The target was the damage-inducible protein DinB from Thermaceae. Its binding site spanned several helices and adjoining loops, with acidic residues beside a stretch of aliphatic and aromatic side chains.

Target sequence: MIPLETYLATHLGYTVWATRRTLRAVGRLSPEEYGRDLGTGHGSVRGTLEHMLQADWGWYELLAGENPGLEEPPDPTYYAEFGHLETDYQVILARYQQLAGFLVDPELALYFANSQMHVPWLEASIPKWQGVMNIVSHATYHRGQLATSIRHFGHPPLETDLIDYYIELYGQNPNFLAREQQQN

Starting 64-residue minibinder: SKEYEIKRTIRQIERLQKRLARVTRELEEAIEAGDERAAIDAAFFVHLAEFAIQYAKGMLEELQ

Predicted structure:
């Protein structure tokens, strides 16, 4: 698939698909495992997910212009409950999914991809197609960290490789291992 | 709490509705001025705001 609209929409769809699988795998952890400090760059599974959530919301705001940001949680323990974090993450994932649906139109994809976005902390403007690729790459990096943490606790992480997504799109091996992993 | 989640969702809808009103006005102005680029950008943001509002309204219905 070479067309710009297909490339952008597919990879936004990928990060949604992969992040939802990762959230499902995290949902199998105990609250203690979820919050345990592993000495990783963001401390814990919870810490890594909080970072990912903040990053995805921040990048989406820049892509979509003035969009309401993630509201400050009511106290420092709000995301200690994984359900709260997952609920907030599903909001931004749904927005990515809608953006992907919009970008299947070739004319709109062309205008979007070449539109500039200002990145305040870089004091630079970049084309939005680079913003999309950063979103996908950043989440992929941290999902790798989460997969390692989940495996450390003795739980199977769900497969989130890009190739698995491509195979699922073409109807080959859909719901990879889903039926064999119904252990909860 | 459930009450907190309801109030937060209402605040989000209100902020999104204000954004929708603003980007709708920007779209109207761009069309009047014949500025095709500005009209495409504004229409894009109108669609994103509309989706975000519908999604948040769905969340509110589930909470109530």
């Amino acid at each position: 698939m070479i067309p710009l609209e297909t490339y952008l929409a597919t990879h936004l769809g990928y990060t949604v698909w992969a992040t939802r699988r990762t959230l499902r795998a995290v949902g199998r952890l105990s609250p203690e495992e979820y919050g345990r400090d592993l000495g990783t760059g963001h401390g814990s599974v919870r810490g890594t997910l909080e970072h990912m959530l903040q990053a995805d919301w921040g990048w989406y705001e820049l892509l979509a212009g003035e969009n309401p940001g993630l509201e400050e949680p009511p106290d420092p323990t709000y995301y200690a409950e994984f359900g709260h974090l997952e609920t907030d993450y599903q909001v931004i994932l749904a927005r990515y999914q809608q953006l992907a649906g919009f970008l299947v139109d070739p004319e709109l994809a062309l205008y979007f991809a070449n539109s500039q976005m200002h990145v305040p902390w870089l004091e630079a403007s970049i084309p939005k197609w680079q913003g999309v690729m950063n979103i996908v790459s950043h989440a992929t990096y941290h999902r790798g960290q989460l997969a390692t943490s989940i495996r450390h606790f003795g739980h199977p992480p769900l497969e989130t490789d890009l190739i698995d997504y491509y195979i699922e799109l073409y109807g080959q091996n859909p719901n990879f291992l889903a039926r064999e992993q119904q252990q909860n | 709490s459930k009450e907190y989640e309801i109030k937060r969702t209402i605040r989000q809808i209100e902020r999104l509705q204000k954004r929708l009103a603003r980007v709708t006005r920007e779209l109207e102005e761009a069309i009047e001025a014949g500025d095709e680029r500005a009209a495409i950008d504004a229409a894009f943001f109108v669609h994103l705001a509309e989706f975000a509002i519908q999604y948040a309204k769905g969340m509110l219905e589930e909470l109530q």

All structures and binding outcomes were computed predictions, and none was measured. Each trial mutated the current lead, initially the starting design, and was compared with it.

## Trial 1: H47N

The binder bearing H47N was predicted to engage the target less tightly than the current lead. His47, on the binder's second helix, had packed against target Phe102. The smaller asparagine may have covered that ring less well, but the variant could not be placed reliably. The mutation was set aside.

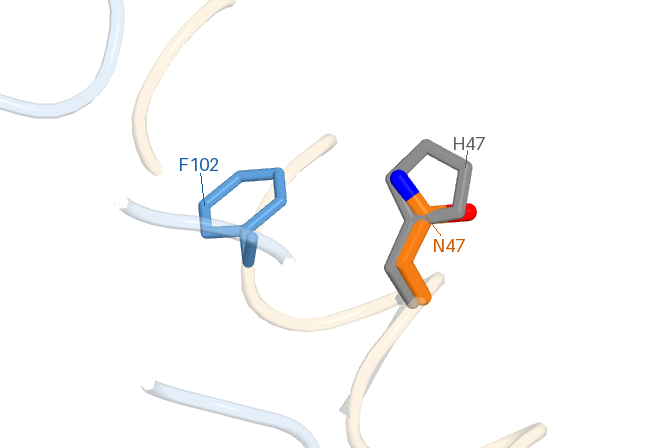
H47N superimposed on the lead's pose near target Phe102, with the old side chain gray, the new one orange and target residues blue. Throughout, dashed lines are the polar contacts of just the one model drawn; a bond that most other predictions lack is treated as absent in the text.

## Trial 2: D41K, Y55F, M59F

D41K, Y55F and M59F together likely made a much poorer binder. On helix 2, Asp41 had grazed target Ser115, and Met59 had rested on target Val91. Tyr55 had packed on target Val91 and Ala94 and hydrogen-bonded to the Gln90 backbone, a bond phenylalanine cannot make. The new geometry was uncertain, no single mutation could be blamed, and none was kept.

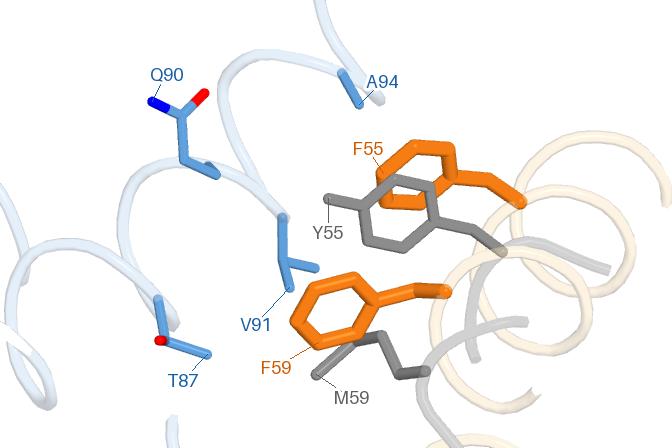
Y55F and M59F with target Thr87, Gln90, Val91 and Ala94.

## Trial 3: R15A, R19I, E36I

Carrying R15A, R19I and E36I, the modelled complex appeared far less stable than the current lead's. On helix 1, Arg15 had packed on target Pro68 and formed a salt bridge with Glu71, while Arg19 had hydrogen-bonded to the backbone of target Ala64 and Glu66. Binder Glu36 had no persistent contact. Removing two positive charges facing an acidic loop plausibly hurt, although no dependable pose emerged. The lead was unchanged.

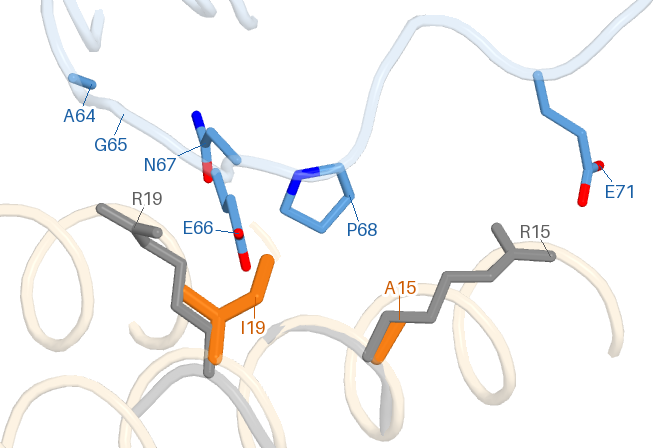
R19I and R15A overlaid on the lead's pose beside target Ala64, Glu66, Pro68 and Glu71.

## Trial 4: R37Y

With R37Y, the binder was expected to hold the target much less tightly. Arg37 on helix 2 had lain against target Tyr111, an arrangement that suits arginine's long chain and flat, charged tip. A rigid ring may have fitted poorly there, but its contacts were unresolved. Arg37 was retained.

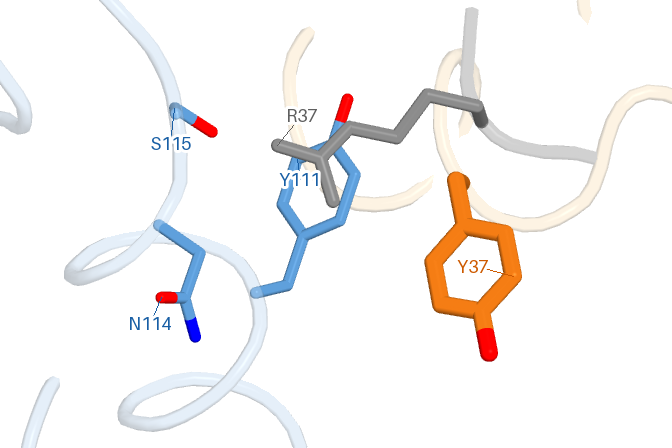
R37Y with target Tyr111, Asn114 and Ser115.

## Trial 5: R37V

R37V likely gave a poorer binder than the current lead. Valine is short and branched, and it may have lacked the reach that let Arg37 meet target Tyr111. No trustworthy model was available to check this, and the mutation was dropped.

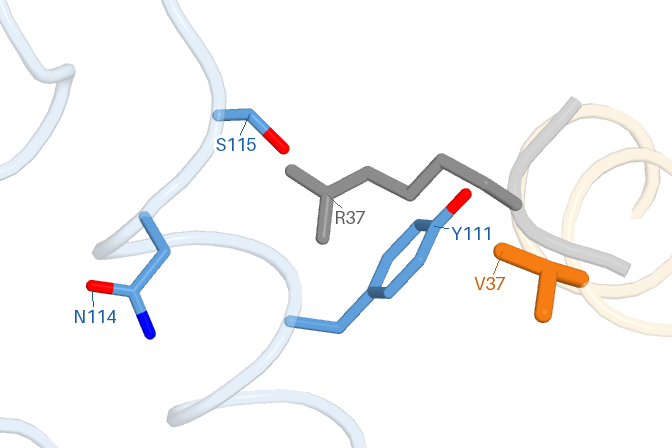
R37V beside target Tyr111, Asn114 and Ser115.

## Trial 6: R37L

The complex carrying R37L appeared less stable in the prediction, and its arrangement was unclear. Leucine offered more nonpolar surface than valine, yet also failed to replace Arg37 against target Tyr111. All three substitutes were uncharged and shorter in reach, suggesting that arginine's charge or length mattered. Arg37 stayed.

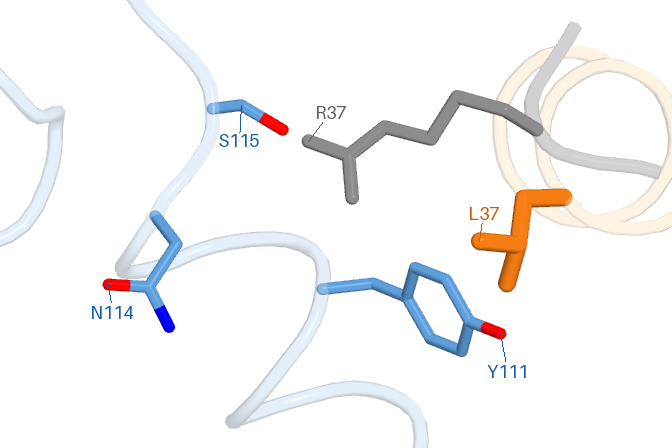
R37L laid over the lead's pose near target Tyr111, Asn114 and Ser115.

## Trial 7: Y4F, R11K, L16F

The binder bearing Y4F, R11K and L16F was predicted to engage the target far less tightly. On helix 1, Tyr4 had packed on target Pro74 and Tyr78, Arg11 had paired with target Glu71, and Leu16 had touched target Pro68. The mutations preserved ring, charge and hydrophobicity, respectively. With no reliable pose, the contacts did not explain so large a loss. All three were discarded.

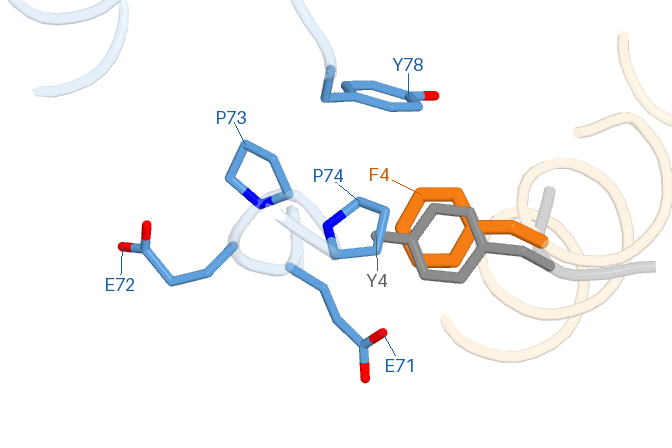
Y4F with target Glu71, Glu72, Pro73, Pro74 and Tyr78.

## Trial 8: M59W

M59W was likely a poorer binder than the current lead. Near the end of helix 2, Met59 had packed on target Val91, whereas Trp59 packed on target Thr87 instead. The bulky indole apparently traded a hydrophobic partner for a more polar one. Met59 was kept.

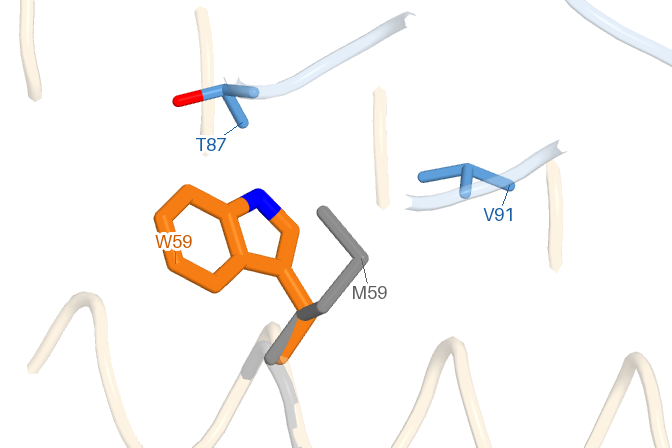
M59W with target Thr87 and Val91.

## Trial 9: R8Y

With R8Y, the computed complex appeared much less stable. Arg8 on helix 1 had packed on target Glu71, hydrogen-bonded to Tyr78 and formed a salt bridge with Asp88. Tyrosine cannot supply that charge pairing, a plausible cause, though the variant's position was poorly defined. The lead stood.

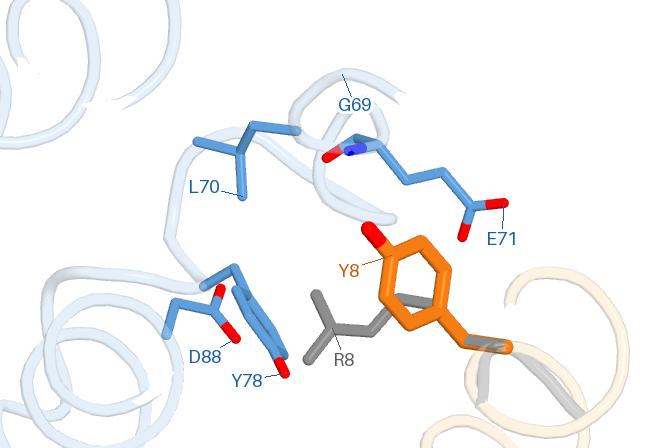
R8Y superimposed on the lead's pose near target Glu71, Tyr78 and Asp88.

## Trial 10: R19E

The binder bearing R19E was expected to engage the target less tightly. Arg19 had packed on target Glu66 and donated hydrogen bonds to the Ala64 and Glu66 backbone. Glutamate cannot donate these bonds and would bring negative charge to an acidic loop. Its actual contacts remained uncertain, and it was not adopted.

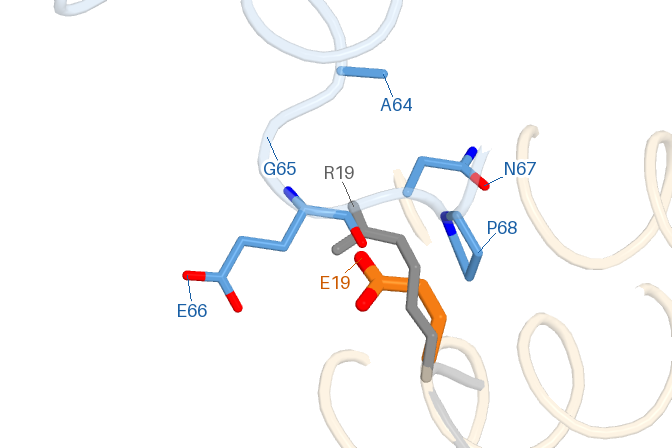
R19E with target residues Ala64 through Pro68.

## Trial 11: R19L

R19L likely made a much poorer binder, with no well-defined binding mode. Neutral leucine fared worse than glutamate, so repulsion alone could not account for the results at this position. Every replacement removed Arg19's positive charge and its hydrogen bonds to the target backbone, the more consistent explanation. Arg19 remained.

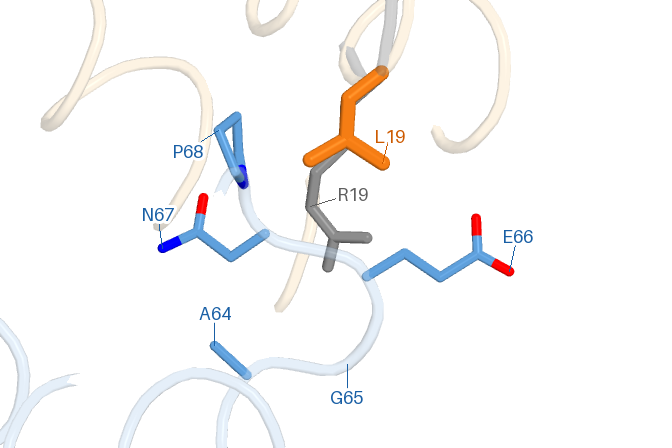
R19L overlaid on the lead's pose beside target residues Ala64 through Pro68.

## Trial 12: A52W

Carrying A52W, the predicted complex appeared far less stable. Ala52 on helix 2 had only brushed target Arg95. Tryptophan may have been too large for that gap, although no credible model showed a clash. The mutation was rejected.

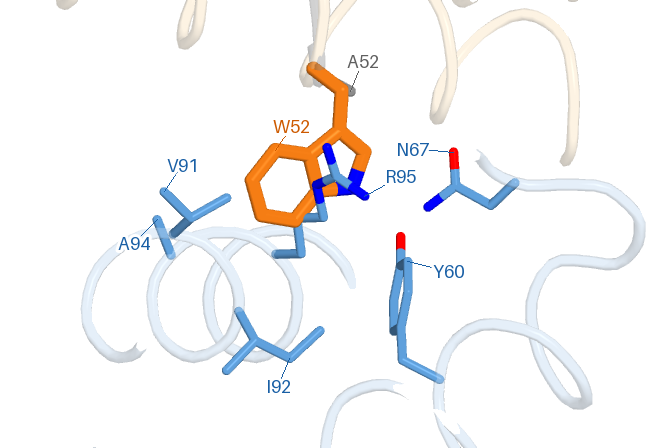
A52W laid over the lead's pose near target Tyr60, Val91, Ile92 and Arg95.

## Trial 13: E5Q

The binder bearing E5Q was predicted to engage the target more tightly than the current lead. Glu5 on helix 1 had hydrogen-bonded to target Tyr78, and Gln5 kept that bond while adding one to target His84. The neutral amide can both donate and accept, and it may have suited this acidic region better than a carboxylate.

The gain came despite lost links from binder Arg8 to target Tyr78, Arg15 to target Glu71, and Arg19 to the target Glu66 backbone. This variant became the current lead.

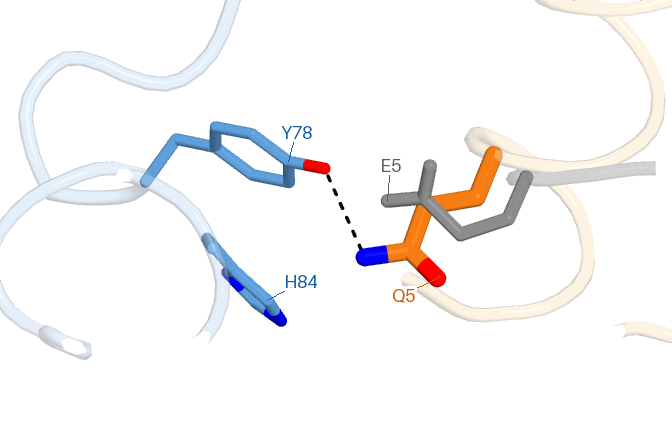
E5Q with target Tyr78 and His84.

## Trial 14: F45R

F45R, added to E5Q, likely gave a better binder. Phe45 on helix 2 had packed on target Ala64 and Gly65, while Arg45 touched only Ala64. Elsewhere, binder Arg15 regained its salt bridge with target Glu71, and binder Arg19 paired with target Glu61 and packed on Glu66. Binder Arg8 lost its packing on target Glu71, and binder Arg15 and Leu16 left target Pro68.

Arg45 formed no salt bridge itself, so the benefit may have come from these shifts or from extra positive charge near the acidic loop. F45R was carried forward.

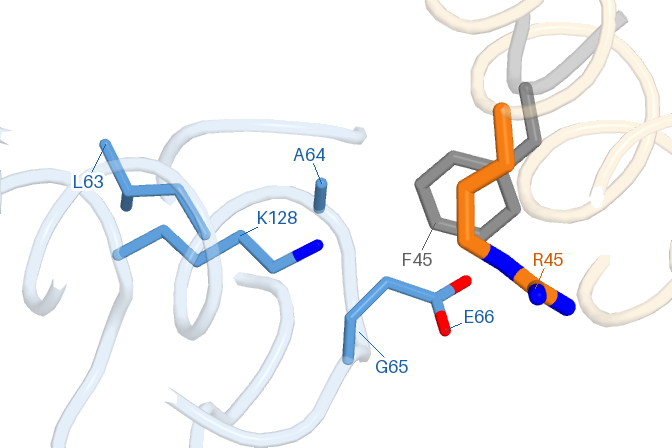
F45R with target Leu63, Ala64, Gly65, Glu66 and Lys128.

## Trial 15: T9V, F44L, H47N

Carrying T9V, F44L and H47N, the modelled complex appeared far more stable than the current lead's. Binder position 9 had no lasting target contact before or after. On helix 2, Leu44 kept Phe44's contacts with target Leu99, Phe102 and Phe112 and added Leu108, perhaps fitting the patch better than a flat ring. Asn47, like His47, packed on target Phe102. Binder Tyr4 gained packing and a backbone hydrogen bond at target Asp75, and binder Gln5 packed on target Tyr78.

No mutation could be credited individually. H47N had been unfavorable alone in the starting design, so its effect either depended on context or was outweighed here. All three were kept.

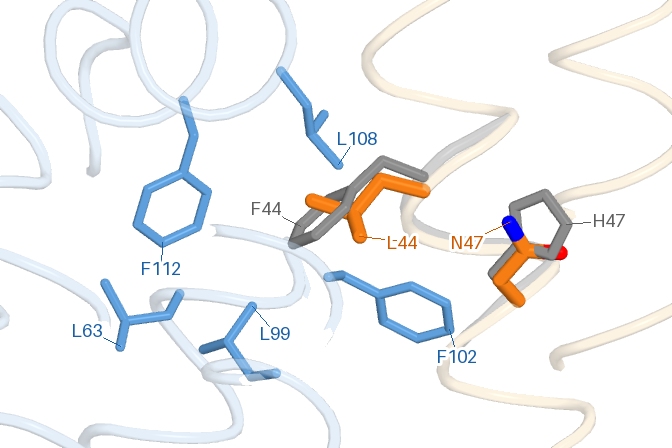
F44L and H47N with target Leu63, Leu99, Phe102, Leu108 and Phe112.

## The resulting design

The best design combined E5Q, T9V, F44L, F45R and H47N. It was predicted to bind far better than the starting design, with a confidently modelled interface.

Final sequence: SKEYQIKRVIRQIERLQKRLARVTRELEEAIEAGDERAAIDAALRVNLAEFAIQYAKGMLEELQ

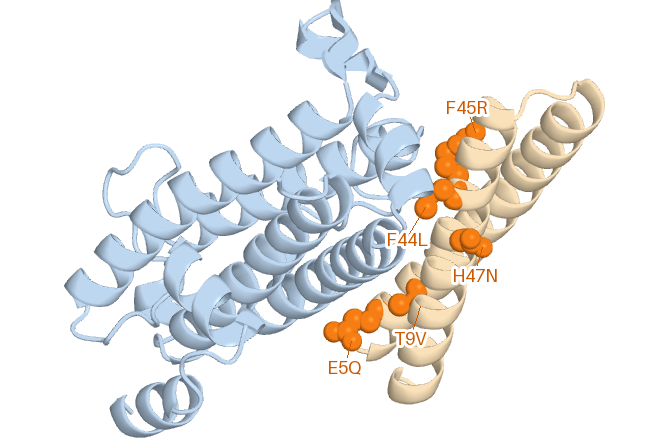
The whole final complex, with the target pale blue, the binder pale orange and side chains that differ from the start as orange spheres.

## What the target favors

On helix 1, the predictions favored arginines facing the target's acidic residues. In the final model, Arg8 paired with Asp88, Arg11 and Arg15 with Glu72, Arg19 with Glu61, Glu66 and Glu71, and Arg22 with Glu66. Single mutations supported this most directly at positions 8 and 19. Position 5 favored a neutral amide reaching target His84, while neighboring binder Tyr4 met target Asp75 and Tyr78.

Helix 2 supplied mostly nonpolar packing. Leu44 and Leu48 covered the target's Leu99 and Phe102 patch, with Asn47 alongside, and Phe51, Tyr55 and Met59 lay along the target helix from Val91 to Gln98. Arginine was preferred at position 37, against target Tyr111, and over phenylalanine at position 45, against target Ala64.

The predictions argued against replacing arginine at binder positions 8, 19 or 37 with the uncharged or acidic residues tried, and against tryptophan at 52 or 59. They favored positive charge toward the acidic loop and closely fitted side chains, without added bulk, on the hydrophobic surface.